Refining an antibody Fv against a cytoplasmic protein from Pseudomonadota

Target, a cytoplasmic protein from Pseudomonadota or possibly one domain of it: MAAQDQMPTMDKNNLYREEVYTDLKVGTIRVLHPVQSDGSPDPSRPTRFVGSAQLLTPEGTVPISFEIEAANLQEAVERYAEAAKKGVEEFARQVAELRRELATSIVAARPEDLQKLGGKPPTGGSGAPGGAGGGGIILP

Starting Fv: VH: QVQLVESGGGLVKPGGSLRLSCVSSGFTFSESRMSWVRQAPGGGLEWVANINNLLGFTYYVDSVKGRFTSSRDNTKNSLFLQLNSLRAEDTGIYYCTRISSPYDNWGQGTLVTVSS VL: DVVLTQSPLSLPVILGQPASISCRSSQSLLDINGNSSLNWFQQRPGQSPRRLIYKVSNRDSGVPERFSGSGSGTDFTLEISRVEAEDVGIYYCMQEDILSITFGQGTKVEIK

Folding the sequences together gives this model.
């Protein structure tokens, strides 16, 4: 593999100035103002709003992130709850989908055979429902 | 000592409504994921609803969706289940529970009977 | 959605003899660590349920050693090595998802 494919490079064409707002209770809203590489405003791209929260699951607390369709902060605050609900549901859907993919791999190995071998199926993930980087990651 | 005490069950005709309450003590209610579980006479356990503590969202078994609404009042350590448009198949004992891992706490249950 | 199917639904047993209850899941219950999140509950007559076993094989505090769990993925078993009179009741397997909880139908254990 080329060394450039494994090196993280920042995308100068996808920069944002970020403002973080919180009610100190439910979660946060990040307002992403698009900027050019010199930090000046980039009017060709829309302002984005990304909500985040902590979700209690059977395995513990998992951070979730979700896009909020809004024109300004006031709308993002008003729409936070609905966007969060959709984000949680998408996270649950992605977990269920991953379990089905693991079951396909495990069914090929049958549960009886897996117990004999003591194997642990590998897991992988990218992107999270509602933008939560940790939410869709089931690692190694 | 953890306690969960349900109330509000009773006899009601089909199409009627009831409001169940659960008062809790002995744990930090505001930090706990709570559930309603029911049991038909002579039948098994059926999950009814989850009430998430961090986001406050509720999720329901399909058979009660749109008819039942659960809520919580953290200032009163209380959990509620509003039962609307009741049907005969909703008859059973309704348990207030804190059984999301690692917990195993159940109330005594409150009986809901839906009969003509 | 996950469906848990228990077998048998009625289990007459003899005091002092072993008993075994099966639970089959419609989907694999393996988590990221290779463990399966399957629990067993006991409900004695007239009482609320209580958990016996969590994560397939781990006994809760105060649960007698005669109870054991095994299995992985989709197939799970609860065993009682020597049935005692106090073991009469209904046994449920249970699984917790992100949004929901699923119980098996229950297995009624009775002394012959």
């Amino acid at each position: 593999m080329a060394a450039q494919d494994q090196m993280p490079t920042m995308d100068k064409n996808n920069l944002y100035r970020e403002e973080v707002y919180t009610d100190l209770k439910v979660g946060t809203i990040r307002v992403l103002h698009p900027v050019q590489s010199d930090g000046s405003p980039d009017p060709s791209r829309p302002t984005r709003f990304v909500g985040s929260a902590q979700l209690l699951t059977p395995e513990g607390t998992v951070p979730i992130s979700f896009e909020i369709e809004a024109a300004n902060l006031q709308e993002a605050v008003e729409r936070y709850a609905e966007a969060a609900k959709k984000g949680v549901e998408e996270f649950a859907r992605q977990v269920a989908e991953l379990r089905r993919e693991l079951a396909t791999s495990i069914v090929a190995a049958r549960p009886e055979d897996l117990q004999k071998l003591g194997g642990k199926p590998p897991t992988g993930g990218s992107g999270a429902p509602g933008g939560a980087g940790g939410g869709g990651i089931i690692l190694p | 000592q953890v306690q969960l005490v349900e109330s509000g069950g009773g006899l009601v005709k089909p199409g009627g409504s009831l409001r169940l309450s659960c008062v809790s003590s002995g744990f930090t209610f505001s930090e706990s994921r709570m559930s309603w579980v029911r049991q038909a006479p002579g039948g098994g356990l059926e999950w009814v609803a989850n009430i998430n503590n961090l986001l406050g969202f509720t999720y329901y078994v399909d058979s009660v969706k749109g008819r039942f609404t659960s809520s919580r009042d953290n200032t009163k350590n209380s959990l509620f289940l509003q039962l609307n448009s009741l049907r005969a198949e909703d008859t059973g004992i309704y348990y207030c529970t804190r059984i999301s891992s690692p917990y195993d706490n159940w109330g005594q249950g409150t009986l809901v009977t839906v009969s003509s | 959605d996950v469906v848990l199917t228990q077998s048998p639904l009625s289990l007459p047993v003899i005091l002092g003899q072993p008993a075994s209850i099966s639970c089959r899941s419609s989907q694999s219950l393996l988590d990221i660590n290779g463990n399966s999140s399957l629990n067993w509950f006991q409900q004695r007559p007239g009482q609320s349920p209580r958990r016996l076993i969590y994560k397939v094989s781990n006994r809760d505090s105060g649960v007698p050693e005669r109870f054991s769990g095994s299995g992985s993925g989709t197939d799970f078993t609860l065993e009682i090595s020597r049935v005692e009179a106090e073991d009469v009741g209904i046994y449920y397997c249970m699984q917790e998802d992100i949004l929901s909880i699923t119980f098996g139908q229950g297995t009624k254990v009775e002394i012959k």

The site combines a helical face, running from Tyr80 to Ala103, with a strand and loop spanning Ala53 to Glu59, and nearby Val26. Binder residues carry H: or L: for the heavy or light chain, and unprefixed residues belong to the target. Numbering is sequential along each chain. All structures and binding effects here come from prediction, not laboratory measurement. Each candidate is built on the working design, the best so far, and compared with it.

The first candidate combines H:Tyr59Ile and L:Ile32Ala. The tyrosine, in CDR-H2, packs against Glu89, while the CDR-L1 isoleucine grazes Leu139. Predicted result against the starting design: far worse. No reliable binding arrangement emerges, so the contacts cannot explain the loss, and both changes are dropped.

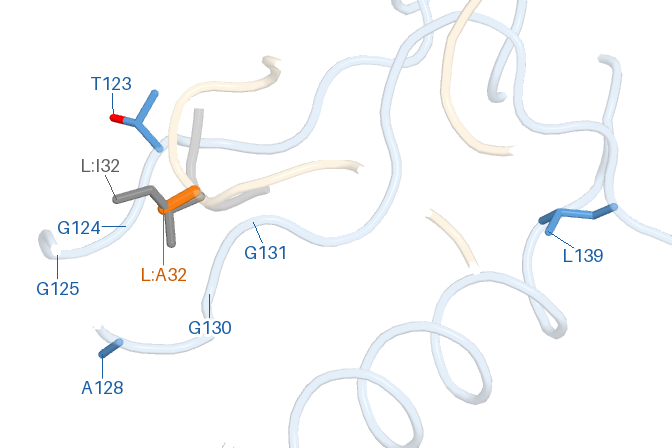
L:Ile32Ala near Gly124, Ala128 and Leu139, with the old side chain gray, the new one orange and target residues blue. Only one of the repeated predictions is pictured each time, with dashes for its possible hydrogen bonds; the text follows the consensus of the predictions, so the two can differ.

Next come H:Phe57Tyr, L:Asp31Asn and L:Asp97Trp. H:Phe57 lies on Ala81, Ala84, Lys85 and Val88, L:Asp31 sits near the like-charged Glu59, and L:Asp97 in CDR-L3 forms a salt bridge with Arg99. With these changes, the binder is predicted to hold the target less firmly. The pose shifts. The tyrosine leaves the alanines and hydrogen-bonds to Glu89, the asparagine bonds to Glu59 and Arg99, and the tryptophan rests on Ala96 and Arg99. The new bonds may not repay the lost salt bridge and packing. None is kept.

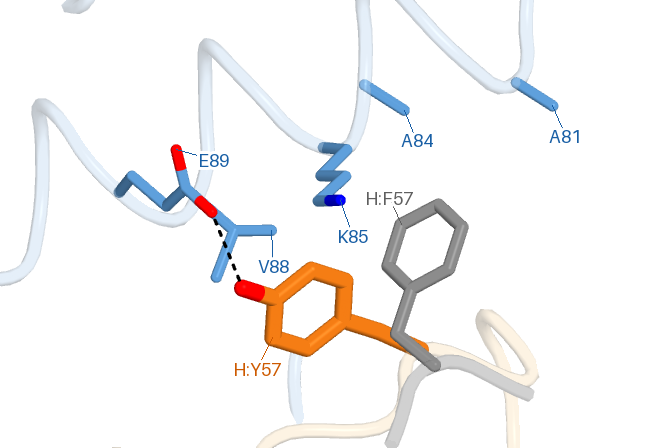
H:Phe57Tyr with Ala81, Ala84, Lys85, Val88 and Glu89.

H:Phe57Leu alone replaces the same helix-facing ring with an aliphatic side chain. All told, this variant is predicted to bind no differently. Leucine keeps Lys85 and Val88 but misses the alanines, suggesting that the ring is dispensable. The starting design stays.

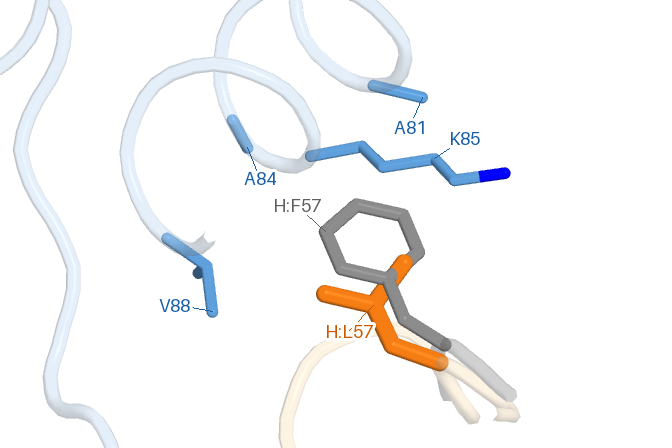
H:Phe57Leu with Ala81, Ala84, Lys85 and Val88.

H:Phe57Leu returns with L:Gln95Trp and L:Asp97Glu. In CDR-L3, the glutamine only brushes Arg99, the aspartate's salt-bridge partner. Relative to the working design, the trio makes the predicted interaction stronger. H:Leu57 touches Lys85, L:Trp95 packs against Arg99, and L:Glu97 loses the bridge and grazes Pro58. Since the leucine alone is neutral, the gain probably comes from the light chain, where an indole suits arginine's long, flat-tipped side chain. All three changes enter the working design.

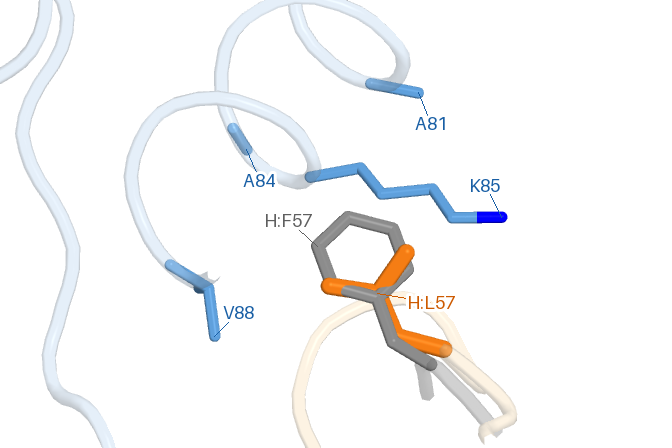
H:Phe57Leu in this combination, beside Ala81, Ala84, Lys85 and Val88.

The next candidate pairs H:Asn53Tyr, where the asparagine rests on Leu56, with L:Ser37Asn, where the serine hydrogen-bonds to Glu59. Per the model, binding moves downward. The tyrosine still meets Leu56, but L:Asn37 only skims Pro58 and Glu59. The missing hydrogen bond may matter, although L:Glu97 gains a salt bridge to Arg99. Neither change is retained.

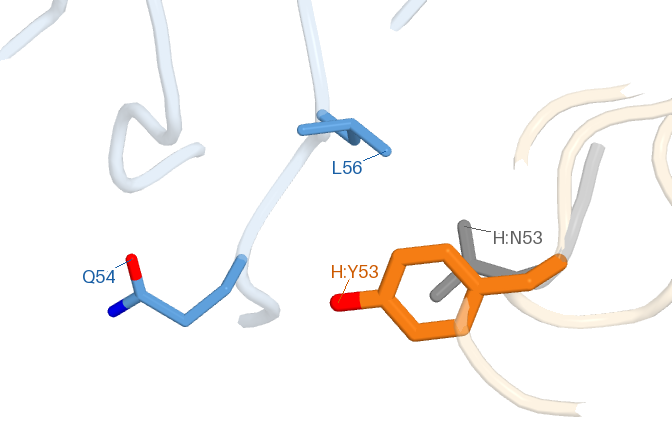
H:Asn53Tyr beside Gln54 and Leu56.

H:Leu54Phe and L:Glu96Met alter a CDR-H2 leucine touching Ala53 and a CDR-L3 glutamate lying on Pro58. Predicted result against the working design: better. The pose shifts, and the phenylalanine reaches Ala53, Leu55, Tyr80, Ala84 and Val88, a hydrophobic patch between strand and helix. Methionine keeps Pro58, which also gains packing from H:Arg33 and a backbone-to-backbone hydrogen bond with H:Ser101. Filling the patch and removing an acid near Glu59 could both help. The pair is carried forward.

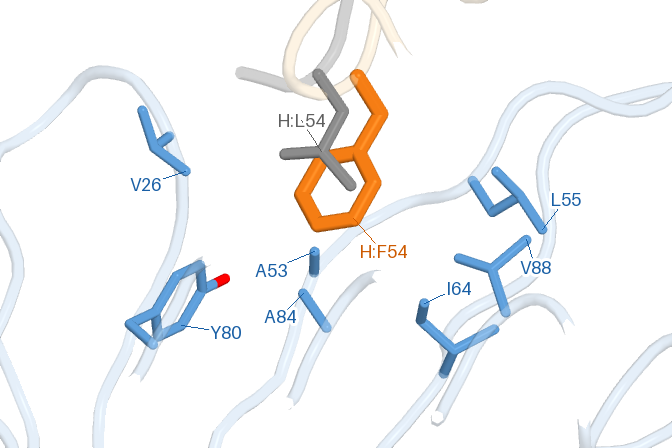
H:Leu54Phe among Ala53, Leu55, Tyr80, Ala84 and Val88.

H:Phe54Gly, H:Pro102Arg and L:Trp95Gln follow. They replace the ring in that patch, a CDR-H3 proline grazing Pro58, and the indole on Arg99. With them, the modelled binder holds the target less firmly. Glycine scarcely meets Lys25, Val26 and Gln54, the arginine finds no lasting partner, and glutamine only brushes Arg99. Losing both aromatic contacts is a plausible cause, though their shares cannot be separated. The working design stands.

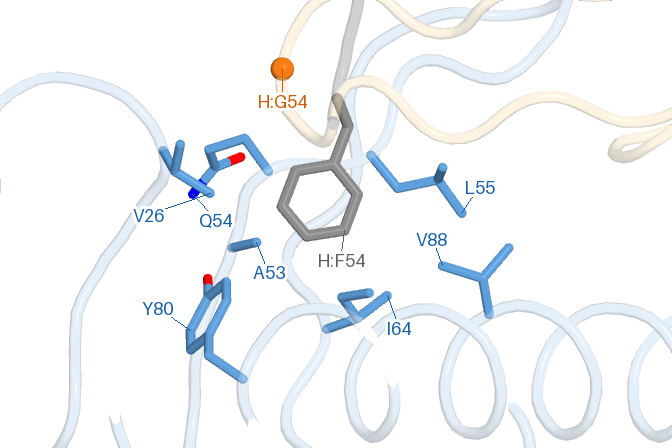
H:Phe54Gly with Val26, Ala53, Leu55, Tyr80 and Val88.

The following candidate carries H:Glu31Asp, at a CDR-H1 position just touching Leu56, and H:Tyr59Ile, at the ring against Glu89. All told, it is predicted to bind far more weakly and is set aside. The aspartate remains marginal, isoleucine hardly reaches Glu89, and H:Ser101 loses its backbone bond to Pro58. Both candidates containing H:Tyr59Ile fall sharply, which implicates the tyrosine without isolating it. A short, branched side chain probably cannot match its reach.

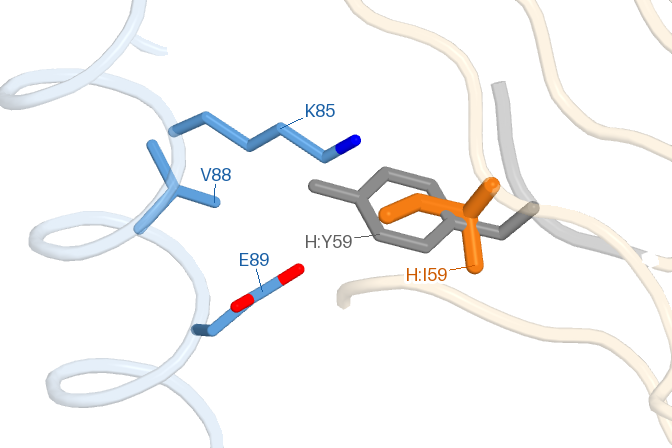
H:Tyr59Ile beside Lys85, Val88 and Glu89.

H:Leu57Asp, H:Ser100Met and L:Ser28Phe come together. The leucine now lies on Lys85 and Val88, H:Ser100 on Pro58, and L:Ser28 lightly against Arg99 and Ala103. Relative to the working design, they make the computed interaction weaker. In a shifted pose, aspartate grazes Val88, methionine meets Leu56, and L:Phe28 covers Ala103 and Val107. H:Phe54 loses Ala84 and Val88, and L:Asp31 again approaches Glu59, so the new packing may come at the expense of better contacts. None is adopted.

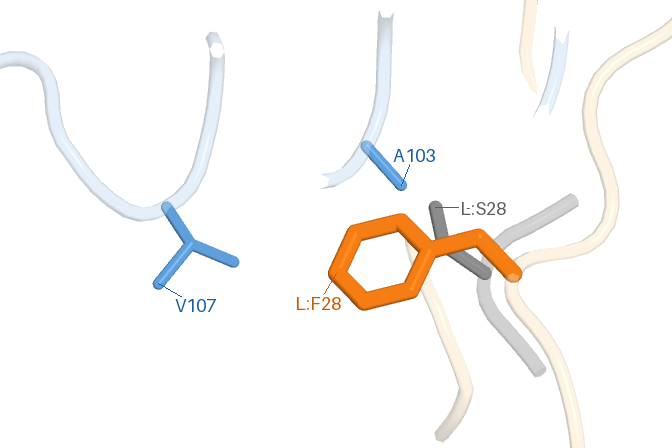
L:Ser28Phe beside Ala103 and Val107.

H:Asn52Asp puts a charge on a CDR-H2 residue that lightly touches Leu55 and Leu56. Per the model, binding goes down, so the asparagine stays. Aspartate brushes only Leu55, a difference too small to explain much. Perhaps a carboxylate is costly to bury beside these leucines, or the amide's hydrogen-bond donor is missed.

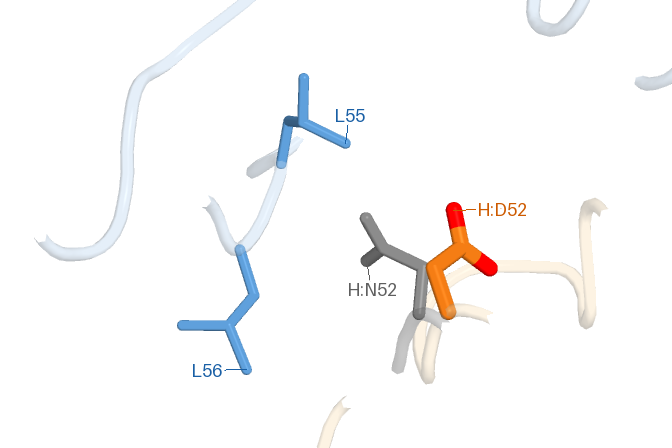
H:Asn52Asp beside Leu55 and Leu56.

H:Ser100Gly removes the small CDR-H3 side chain resting on Pro58. Predicted result against the working design: about equal. Glycine makes no persistent contact and the neighboring H:Ser101 backbone bond disappears, so neither interaction seems essential. The serine is retained.

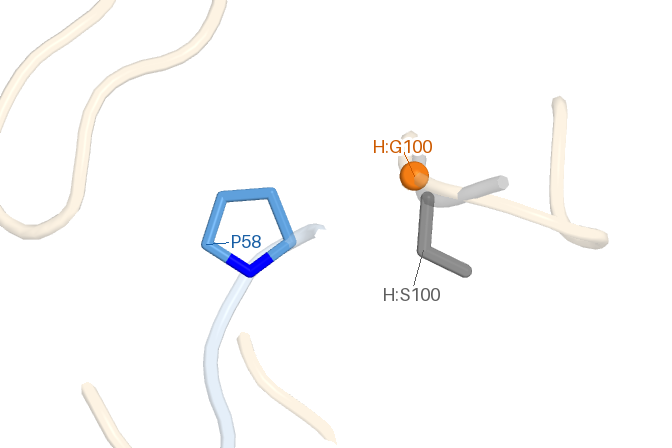
H:Ser100Gly beside Pro58.

H:Leu57Asp is now tested alone, at the contact with Lys85 and Val88. With it, the binder is expected to hold the target less firmly. Aspartate only skims Leu55 and Val88, with no salt bridge to Lys85, and H:Leu55 loses Val26. As phenylalanine and leucine are interchangeable here, the position appears to need nonpolar bulk against the valine and the lysine's hydrocarbon stem. Leucine stays.

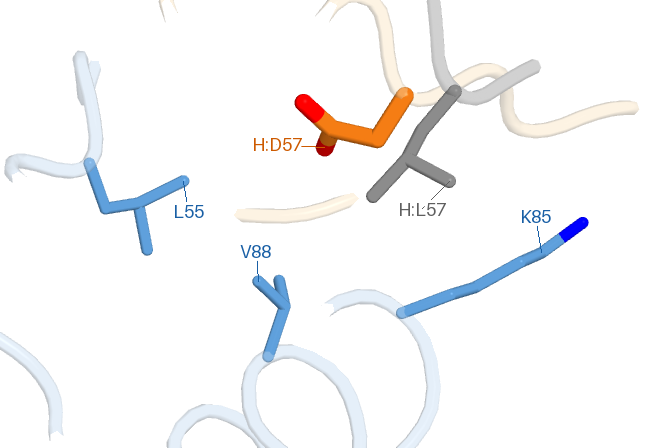
H:Leu57Asp with Leu55, Lys85 and Val88.

L:Ser28Asp places an acid at the CDR-L1 position bordering Arg99 and Ala103. All told, the variant is predicted to bind about as well. Its backbone hydrogen-bonds to Arg99, which also gains contacts from L:Gln27 and L:Leu30. Meanwhile Glu59 loses its hydrogen bond with L:Ser37 and salt bridge with L:Lys55, and L:Asp31 draws close to it. Gains and losses may cancel, and the change is not kept.

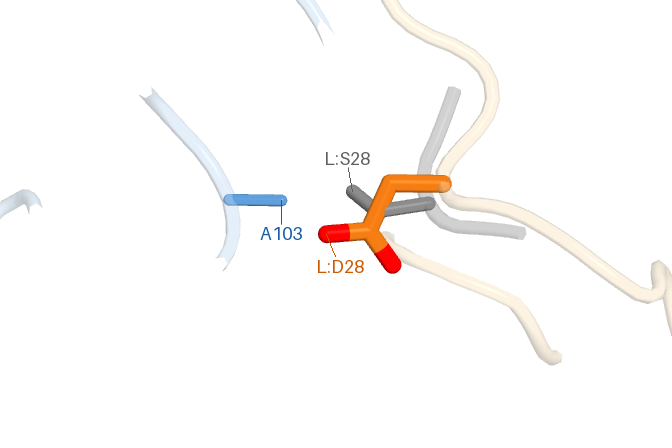
L:Ser28Asp near Ala103.

L:Met96Trp enlarges the CDR-L3 residue lying on Pro58. Relative to the working design, it makes the predicted interaction stronger. Tryptophan packs against both Pro58 and Glu59 and hydrogen-bonds to the glutamate. L:Lys55 also packs on Glu59, and H:Arg33 bonds to the Leu56 backbone. The indole probably suits this loop by offering a broad face for proline and an NH for the acid. The change joins the working design.

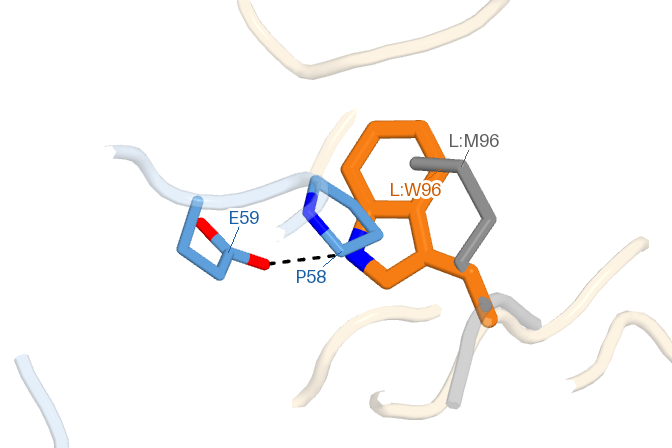
L:Met96Trp with Pro58 and Glu59.

H:Leu55Phe and H:Ser101Thr alter a leucine lying on Val26, Tyr80 and Ala81 and the serine whose backbone bonds to Pro58. Per the model, binding moves downward. Phenylalanine keeps the same partners, and threonine adds a hydrogen bond to the Pro58 backbone, but H:Arg33 loses its bond to Leu56. The contacts offer no clear explanation, though crowding is possible. Both changes are dropped.

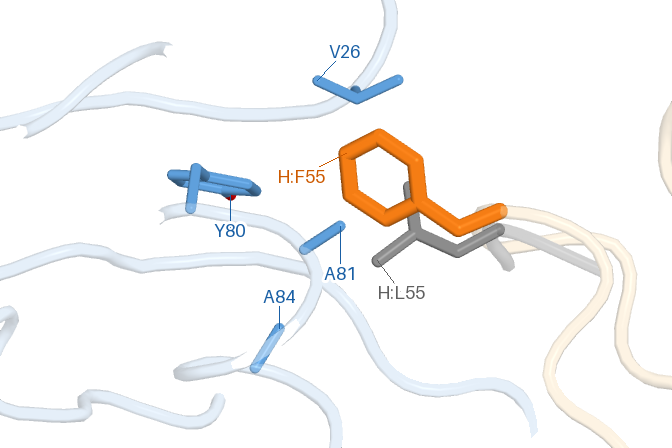
H:Leu55Phe with Val26, Tyr80, Ala81 and Ala84.

The best design overall is the L:Met96Trp candidate, which differs from the start by H:Leu54Phe, H:Phe57Leu, L:Gln95Trp, L:Glu96Trp and L:Asp97Glu. It is predicted to bind far better than the start, with a confidently modelled interface.

Final Fv: VH: QVQLVESGGGLVKPGGSLRLSCVSSGFTFSESRMSWVRQAPGGGLEWVANINNFLGLTYYVDSVKGRFTSSRDNTKNSLFLQLNSLRAEDTGIYYCTRISSPYDNWGQGTLVTVSS VL: DVVLTQSPLSLPVILGQPASISCRSSQSLLDINGNSSLNWFQQRPGQSPRRLIYKVSNRDSGVPERFSGSGSGTDFTLEISRVEAEDVGIYYCMWWEILSITFGQGTKVEIK

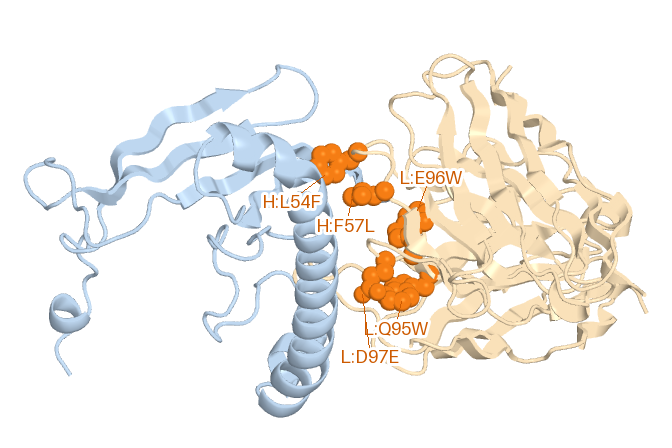
The final complex, with the target pale blue, the binder pale orange and side chains that differ from the start shown as orange spheres.

For this target, the predictions favor aromatic side chains at a few well-placed positions: H:Phe54 in the hydrophobic patch between strand and helix, H:Tyr59 against Glu89, L:Trp95 on Arg99 and L:Trp96 over Pro58 and Glu59. Only L:Trp96 is isolated by a single change. Nonpolar residues at H:55, H:57, L:98 and L:99 cover the helical face. Polar partners complete the modelled interface, with L:Ser37 and L:Lys55 at Glu59, L:Glu97 at Arg99, and H:Arg33 and H:Asn52 at the Leu56 backbone. H:Ser100 and L:Ser28 each tolerate at least one substitution. The predictions disfavor aspartate at H:52 or H:57 and, less directly, isoleucine at H:59 and glycine at H:54. Extra bulk at H:53, H:55 or L:28 appears only in candidates predicted to be weaker, so a larger side chain is not by itself a route to a better design.